The site to be covered on this archaeal DUF3227 domain-containing protein poses a mixed chemical problem. One helix exposes methionine, isoleucine and small residues, while acidic and basic side chains surround it. A binder, here a nanobody, has to bury the nonpolar surface while leaving those charges either paired or in water. All structures and binding outcomes described here come from computation, not measurement.

Target sequence: MRDEPTGVFDQALVDSVSAALDALGPTVKESIFLLLQRRNSISPDQIPKLVGEFVKALQDVLGPTARVVEKLIIAGLIARKQVPANIAQGRSLLEVVGAVRMSQISQS

Starting nanobody: AVQLQASGGGFVQPGGSLRLSCAASGFTLGDYEVGWFRQAPGKEREFVSYIGLSGSSIYYEDSVKGRFTISRDNSKNTVYLQMNSLRAEDTATYYCAALRFRRVGGRVEREAYWGQGTQVTVSS

Computed backbone of the complex, before any changes:
């Protein structure tokens, strides 16, 4: 079975990651994506399915700054209308994505 | 055979409680995230609650928050939904589902199992 097609949420998550990393600088974003690919075998389009690995890798590279990036990603998802603010309240990126991903399996 | 079975439903008066069980056979439920869903007659199936692998990632829909509690016991290969302060609008068939993502070669594969439902009826 091939990978599932990228859905609206998955694309919004990738776009939100890109925008959050751009806030650190375009050179930083490119460096982070290169490191994810080389060290973790994560391409940007795989991030929605490998969020745990992505978050861990981000923390390893950025240390405390990773929390800021995670919050920016969540804010980006809210701004793109992909996550209700109540789902996001008080939750980590991993928790937000997990709940949204689970809610979507009923829609096949 | 791989099977996921929701059980523990029944008839209860408003304000009552039930505990649903989502039990897996033929696979290790502890490797999966688990969600509860419900579907009332004539309505779309709706997401109710979620529990992650470690049990620390938990989510509830607003309509059940404070009344329902999800938990998991990996030693029994089971996830539970404790439903308190039940209301007529909680009447539905309840389903559980298990989901994981797994690397297969250069791809990431989605694995999902749905359980058979269990009926919950809340009526005076």
């Amino acid at each position: 079975m091939r990978d599932e097609p990228t859905g609206v949420f998955d694309q919004a998550l990738v776009d939100s990651v890109s925008a959050a990393l751009d806030a650190l600088g375009p050179t930083v974003k490119e460096s982070i994506f290169l490191l994810l690919q080389r060290r973790n075998s994560i391409s940007p389009d795989q991030i929605p399915k490998l969020v745990g690995e992505f978050v861990k890798a981000l923390q390893d590279v950025l240390g405390p700054t990773a929390r800021v990036v995670e919050k920016l990603i969540i804010a980006g998802l809210i701004a793109r209308k992909q996550v209700p603010a109540n789902i996001a309240q008080g939750r980590s990126l991993l928790e937000v994505v997990g709940a949204v991903r689970m809610s979507q399996i009923s829609q096949s | 055979a791989v099977q996921l079975q929701a059980s523990g439903g029944g008839f209860v008066q408003p304000g009552g409680s039930l505990r649903l069980s989502c039990a897996a056979s033929g696979f290790t439920l502890g490797d999966y995230e688990v969600g509860w869903f419900r579907q009332a007659p004539g309505k779309e199936r709706e997401f109710v609650s979620y529990i992650g692998l470690s049990g620390s990632s938990i989510y509830y829909e607003d309509s059940v928050k404070g009344r329902f509690t999800i938990s998991r016991d990996n030693s029994k290969n089971t996830v539970y939904l404790q439903m308190n302060s039940l209301r007529a609008e909680d009447t539905a068939t309840y389903y559980c589902a298990a989901l994981r993502f797994r690397r297969v070669g250069g791809r990431v594969e989605r694995e999902a199992y749905w359980g058979q439902g269990t009926q919950v009826t809340v009526s005076s």

Numbering runs sequentially along each chain, without an antibody scheme, and residues are the nanobody's unless marked as the target's. Each step mutates the reference, the best design so far, which is initially the starting nanobody.

## Step 1: G35→Y, S57→K

G35 in CDR1 grazes target M102, and S57 in CDR2 grazes target E95. With both mutations, predicted affinity is far lower. No reliable complex emerges; tyrosine may be too bulky for a glycine's place, but lysine could also contribute.

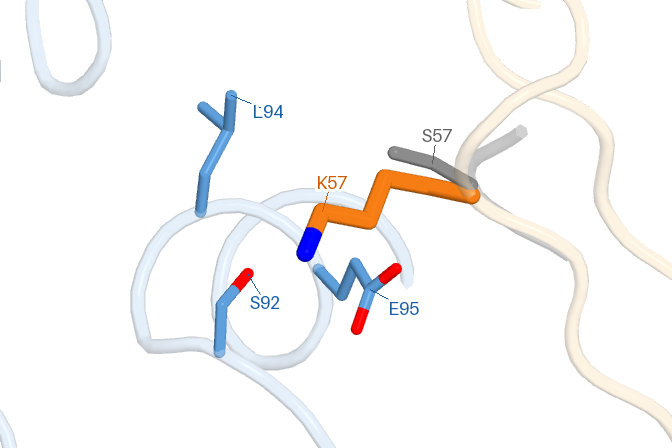
S57→K overlaid on the reference pose near target S92, L94 and E95, with the old side chain gray, the new orange and the target's residues blue. The close-ups each come from a single predicted structure, whose polar contacts are dashed; the text goes by what most predictions agree on, which may be fewer bonds.

## Step 2: E33→K, Y50→L, G106→S

Y50 covers target G98, A99 and M102, a patch that E33 skirts, while the G106 backbone in CDR3 hydrogen-bonds to target Q46. The variant is a much poorer predicted binder and cannot be placed with confidence. Losing the flat ring over small helix residues is one plausible cause.

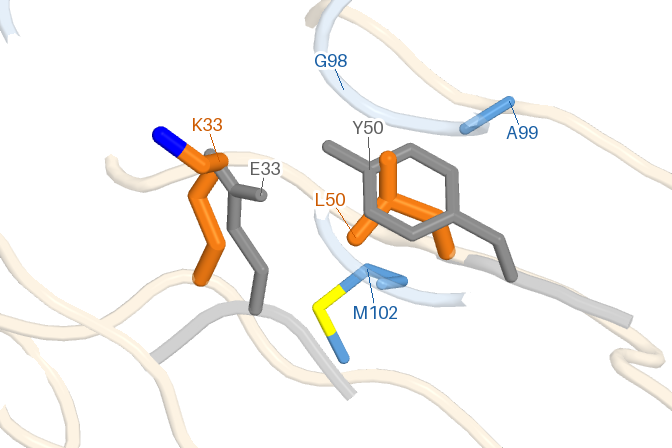
Y50→L and E33→K beside target G98, A99 and M102.

## Step 3: V34→D, R103→M, R110→N

V34 hardly reaches target M102, and R110 lies against target E4 and I105. R103 in CDR3 forms a salt bridge with target E53 and hydrogen-bonds to the target backbone at N40 and S41. These mutations are expected to reduce affinity greatly. The pose is uncertain, but methionine cannot reproduce arginine's polar bonds, and aspartate may disturb the fold.

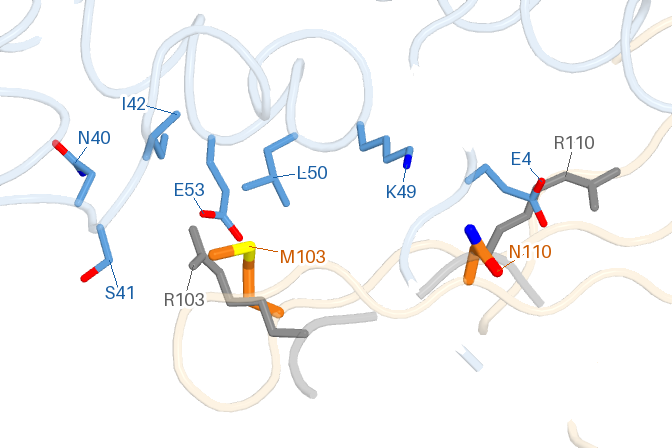
R103→M and R110→N overlaid on the reference pose near target E4, N40, S41 and E53.

## Step 4: G35→L, F101→Y, V108→K

G35 borders target M102, and F101 rests against target K49 and R101. V108 contacts target K49 and L50, with a backbone hydrogen bond to target D3. The combination is predicted to be severely damaging, leaving no dependable pose. Crowding at 35 or a positive charge beside target K49 could be responsible.

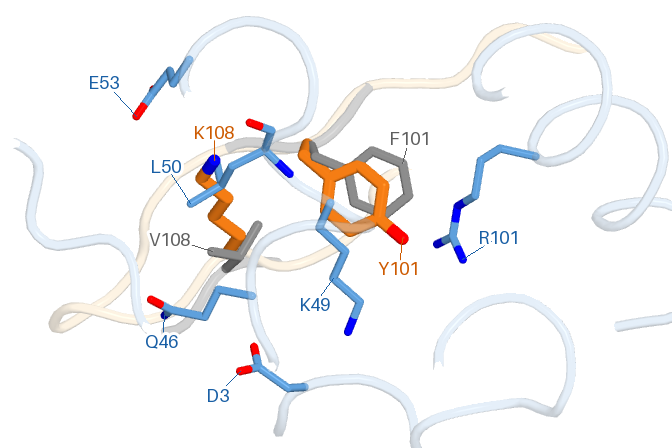
V108→K and F101→Y overlaid on the reference pose near target K49, L50 and R101.

## Step 5: I58→T, G106→R

I58 only brushes target R91, and G106 bonds through its backbone to target Q46. Predicted affinity is higher, so both mutations enter the reference. T58 and R106 make the same contacts as their predecessors, which leaves the gain unexplained.

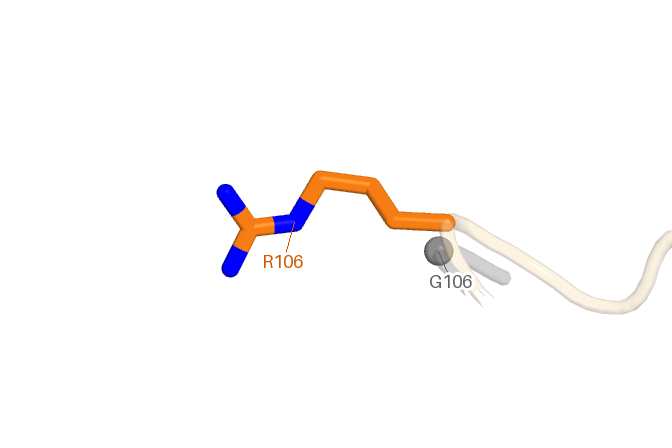
G106→R, with no target residue near enough to be drawn.

## Step 6: E33→N, T58→I, V108→I

E33 lightly touches target G98 and M102, T58 brushes target R91, and V108 fits against target K49 and L50. The changes are predicted to diminish binding sharply. I108 also reaches target Q46, whose hydrogen bond to the R106 backbone disappears. The extra bulk may shift the loop, although reverting position 58 could matter too.

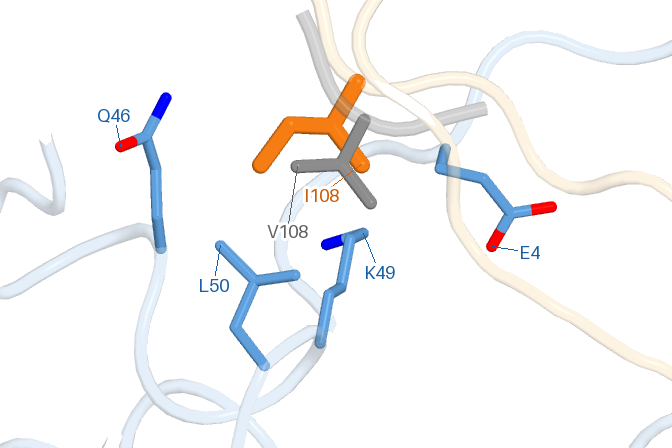
V108→I among target E4, Q46, K49 and L50.

## Step 7: S57→D, R106→G

In the current reference, S57 lies against target E95 and hydrogen-bonds to it, while the R106 backbone bonds to target Q46. This variant is a poorer predicted binder. D57 puts a negative charge beside target E95, and G106 scarcely meets target Q46. Both repulsion and lost hydrogen bonds probably contribute.

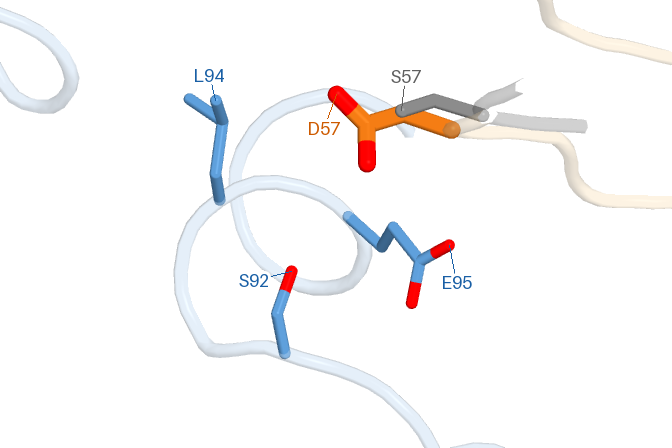
S57→D beside target S92, L94 and E95.

## Step 8: S57→D, R107→P

S57 bonds to target E95, and R107 leans on target D3. Predicted affinity is much lower. D57 again faces a like charge, and P107 holds no steady contact. Hydrogen bonds from D62 to target N86 and from R106 to target Q46 are lost, suggesting that proline's constrained backbone adds loop distortion to the repulsion.

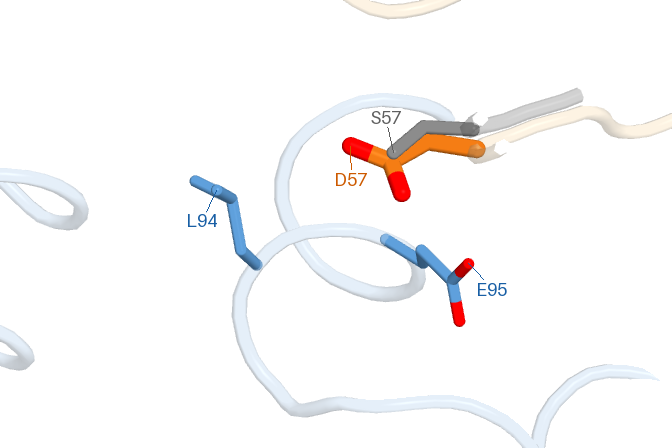
S57→D next to target L94 and E95.

## Step 9: Y59→P, V108→L, R110→K

Y59 spans target I87, R91 and A99, V108 meets target K49 and L50, and R110 now just grazes target I105. A large reduction in affinity is expected. P59 trades the tyrosine's contacts for target E95, L108 adds target Q46, and K110 meets target E4. R103 loses its salt bridge to target E53, so both CDR2 and CDR3 may be disturbed.

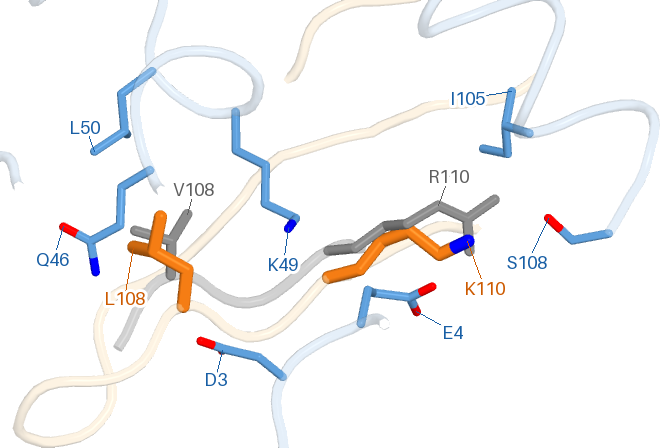
V108→L and R110→K near target E4, Q46, K49, L50 and I105.

## Step 10: E33→Q, Y50→H, F101→M

Y50 covers target G98, A99 and M102 with E33 at the margin, and F101 meets target K49 and R101. The result is a far poorer predicted binder. Q33 makes fuller contact and M101 keeps both partners, but H50 loses target G98. Y59 also loses target A99, and R103 its bond to target N40, suggesting that replacing the larger rings changes how the nanobody sits.

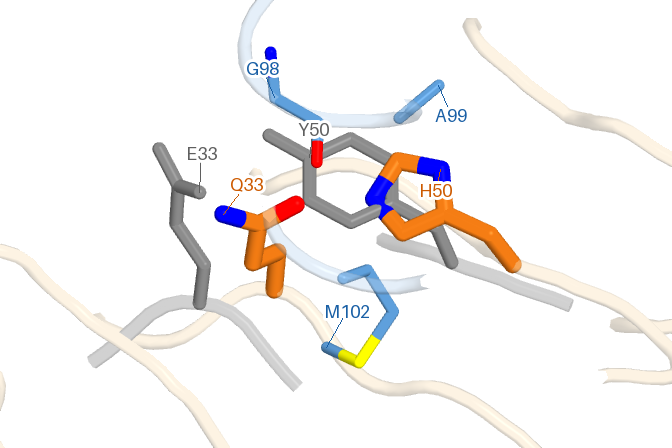
Y50→H and E33→Q against target G98, A99 and M102.

## Step 11: E33→N, S57→D, R106→G

E33 skirts target G98 and M102, while S57 and R106 hydrogen-bond to target E95 and Q46, respectively. Predicted affinity is lower. The like-charge pairing and lost bonds of step 7 recur, and D62 loses target N86. Since the two outcomes are similar, E33→N probably costs little, which points to the other mutations for the large loss in step 6.

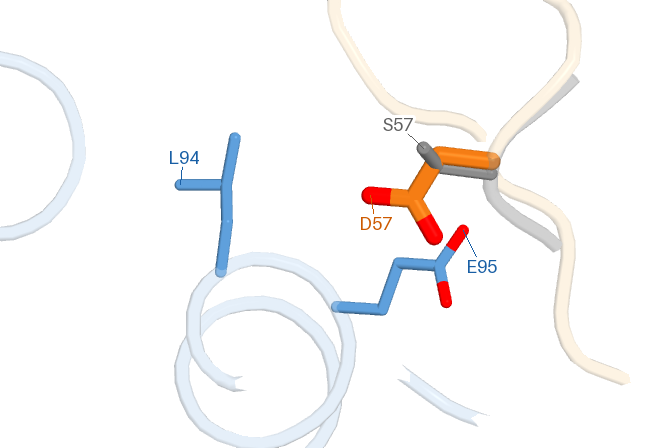
S57→D with target L94 and E95.

## Step 12: S57→D, T58→I, R107→P

S57 bonds to target E95, T58 brushes target R91, and R107 contacts target D3. Together the mutations are predicted to be highly damaging. Unlike in step 8, which differs only by keeping T58, no reliable pose remains, a tentative sign that threonine helps.

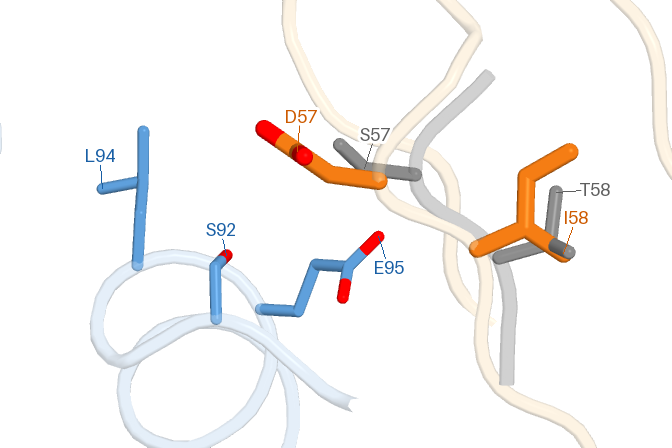
S57→D and T58→I near target S92, L94 and E95.

## Step 13: S57→G, R103→V, R107→N

S57 engages target E95, R103 links target N40, S41 and E53, and R107 adjoins target D3. The set is expected to reduce affinity steeply. The binding geometry is unresolved, but removing two arginines near acidic target residues likely sacrifices electrostatic attraction.

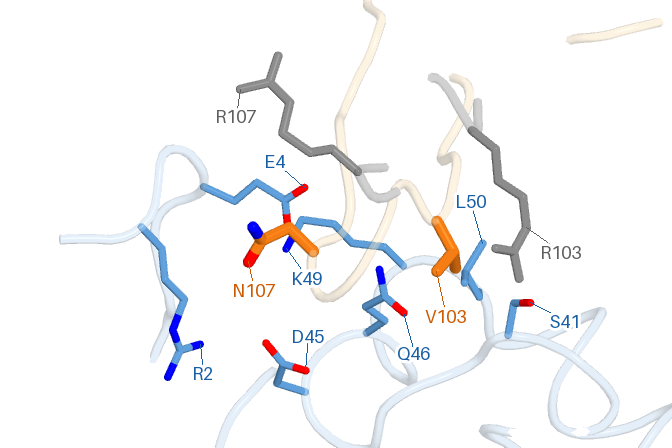
R103→V and R107→N overlaid on the reference pose near target E4, S41, Q46 and K49.

## Step 14: S57→Y, Y59→Q, R110→Y

S57 sits at target E95, Y59 lies across target I87, R91 and A99, and R110 grazes target I105. Predicted affinity is far lower, with no trustworthy pose. Glutamine may not replace the broad ring at 59, or the new tyrosines may not fit.

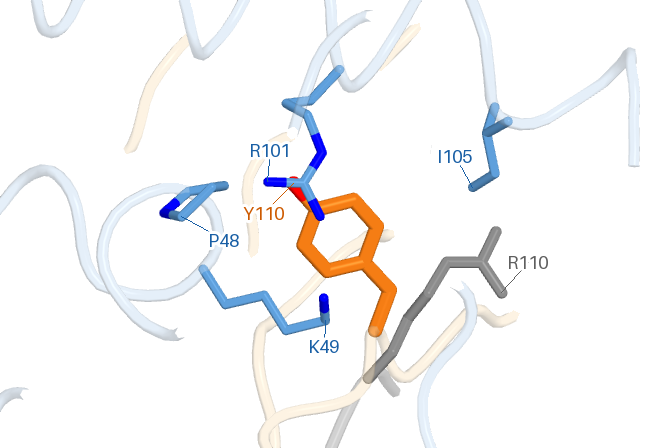
R110→Y overlaid on the reference pose near target P48, K49, R101 and I105.

## Step 15: S57→Y, F101→M, R103→T

S57 contacts target E95, F101 flanks target K49 and R101, and R103 bonds to target N40, S41 and E53. These replacements are predicted to diminish binding greatly. No clear complex forms in the model; threonine is probably too short to reach the arginine's partners, and it lacks the charge.

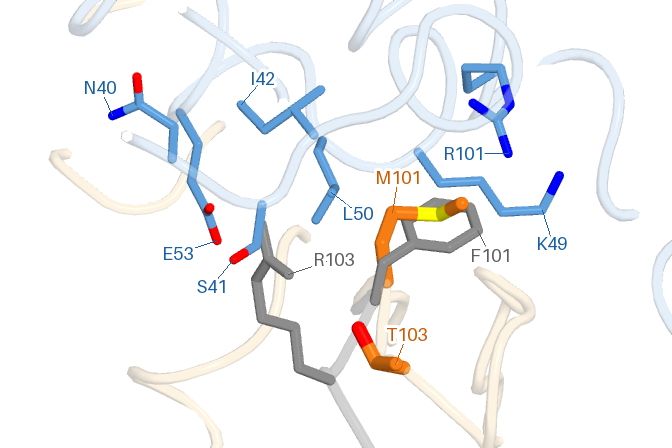
R103→T and F101→M overlaid on the reference pose near target N40, S41, K49, E53 and R101.

## Step 16: F101→M, R103→I

F101 rests on target K49 and R101, beside the polar network that R103 makes with target N40, S41 and E53. This is a much poorer predicted binder, and its placement is uncertain. Methionine, valine, threonine and isoleucine at 103 all accompany large losses, suggesting that arginine matters, though it never changes alone.

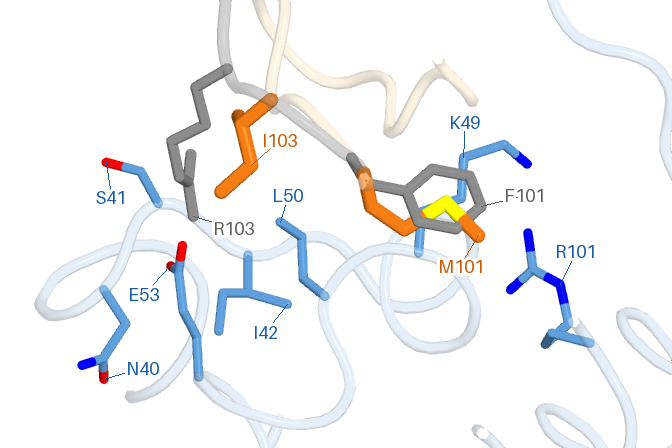
R103→I and F101→M overlaid on the reference pose near target N40, S41, K49, E53 and R101.

## Step 17: T58→K, Y59→V, V108→N

T58 borders target R91, Y59 covers target I87, R91 and A99, and V108 meets target K49 and L50. The mutations are predicted to be very damaging, and no pose is convincing. Possible causes include repulsion from target R91, the missing ring, and a polar amide against target L50.

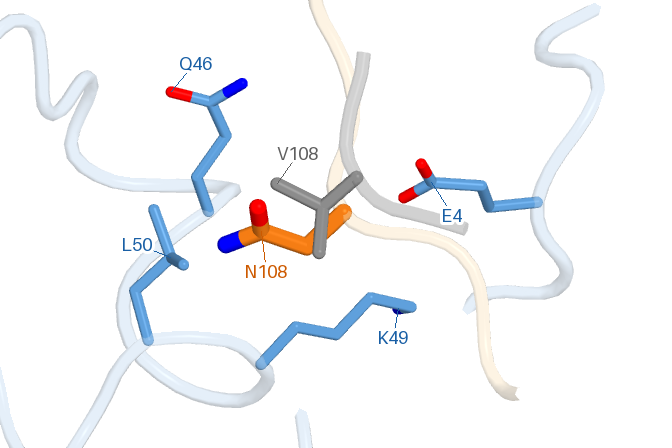
V108→N overlaid on the reference pose near target E4, Q46, K49 and L50.

## Step 18: G55→A, S57→V, A112→V

G55 has no stable target contact, S57 hydrogen-bonds to target E95, and A112 touches target I105. The mutations are predicted to boost binding, and all three join the reference. V57 gives up the hydrogen bond but lies against target L94 as well as E95. V112 stays on target I105, F47 gains target A99, and A55 still has no steady partner. Better nonpolar contact is a likely reason, although no single mutation can be credited.

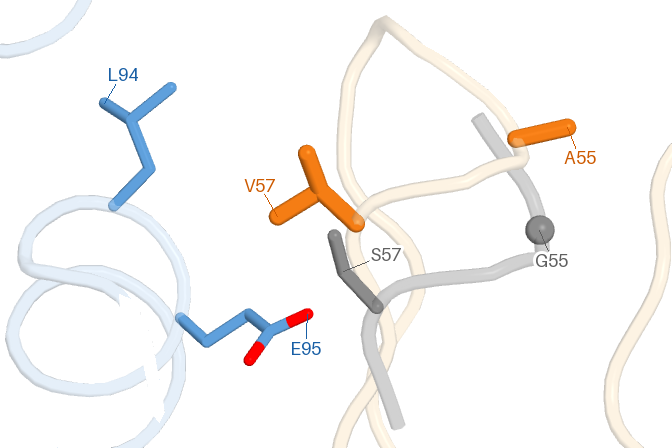
S57→V and G55→A beside target L94 and E95.

## The resulting design

The best design carries G55→A, S57→V, I58→T, G106→R and A112→V. It is a far better predicted binder than the start, with a confidently modelled interface.

Final nanobody: AVQLQASGGGFVQPGGSLRLSCAASGFTLGDYEVGWFRQAPGKEREFVSYIGLSASVTYYEDSVKGRFTISRDNSKNTVYLQMNSLRAEDTATYYCAALRFRRVGRRVEREVYWGQGTQVTVSS

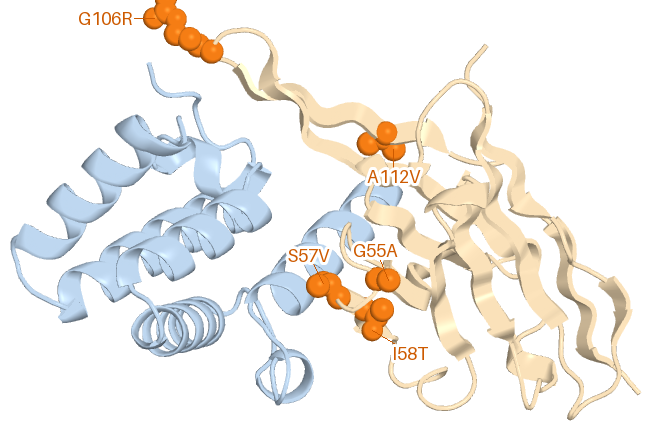
The whole final complex, with the target pale blue, the nanobody pale orange and side chains that differ from the start as orange spheres.

## What this target wants

The predictions favor a broad aromatic and aliphatic surface over the target helix bearing M102 and I105. Framework residues F37, F47 and W114, with L99 in CDR3, supply much of it, though none is varied here. Y50 and Y59 extend that cover, and compact nonpolar side chains appear to suit 57 and 112.

In CDR3, the favored arrangement has arginine at 103 for target N40, S41 and E53, phenylalanine at 101 against target K49 and R101, valine at 108 against target K49 and L50, and a backbone hydrogen bond from 106 to target Q46. T58 and R106 are favored as a pair.

The predictions argue against negative charge at 57, bulk at 35, proline at 59 or 107, larger or polar residues at 108, and replacing R103 or the rings at 50, 59 and 101. Because every step combines mutations, each of these preferences remains an inference.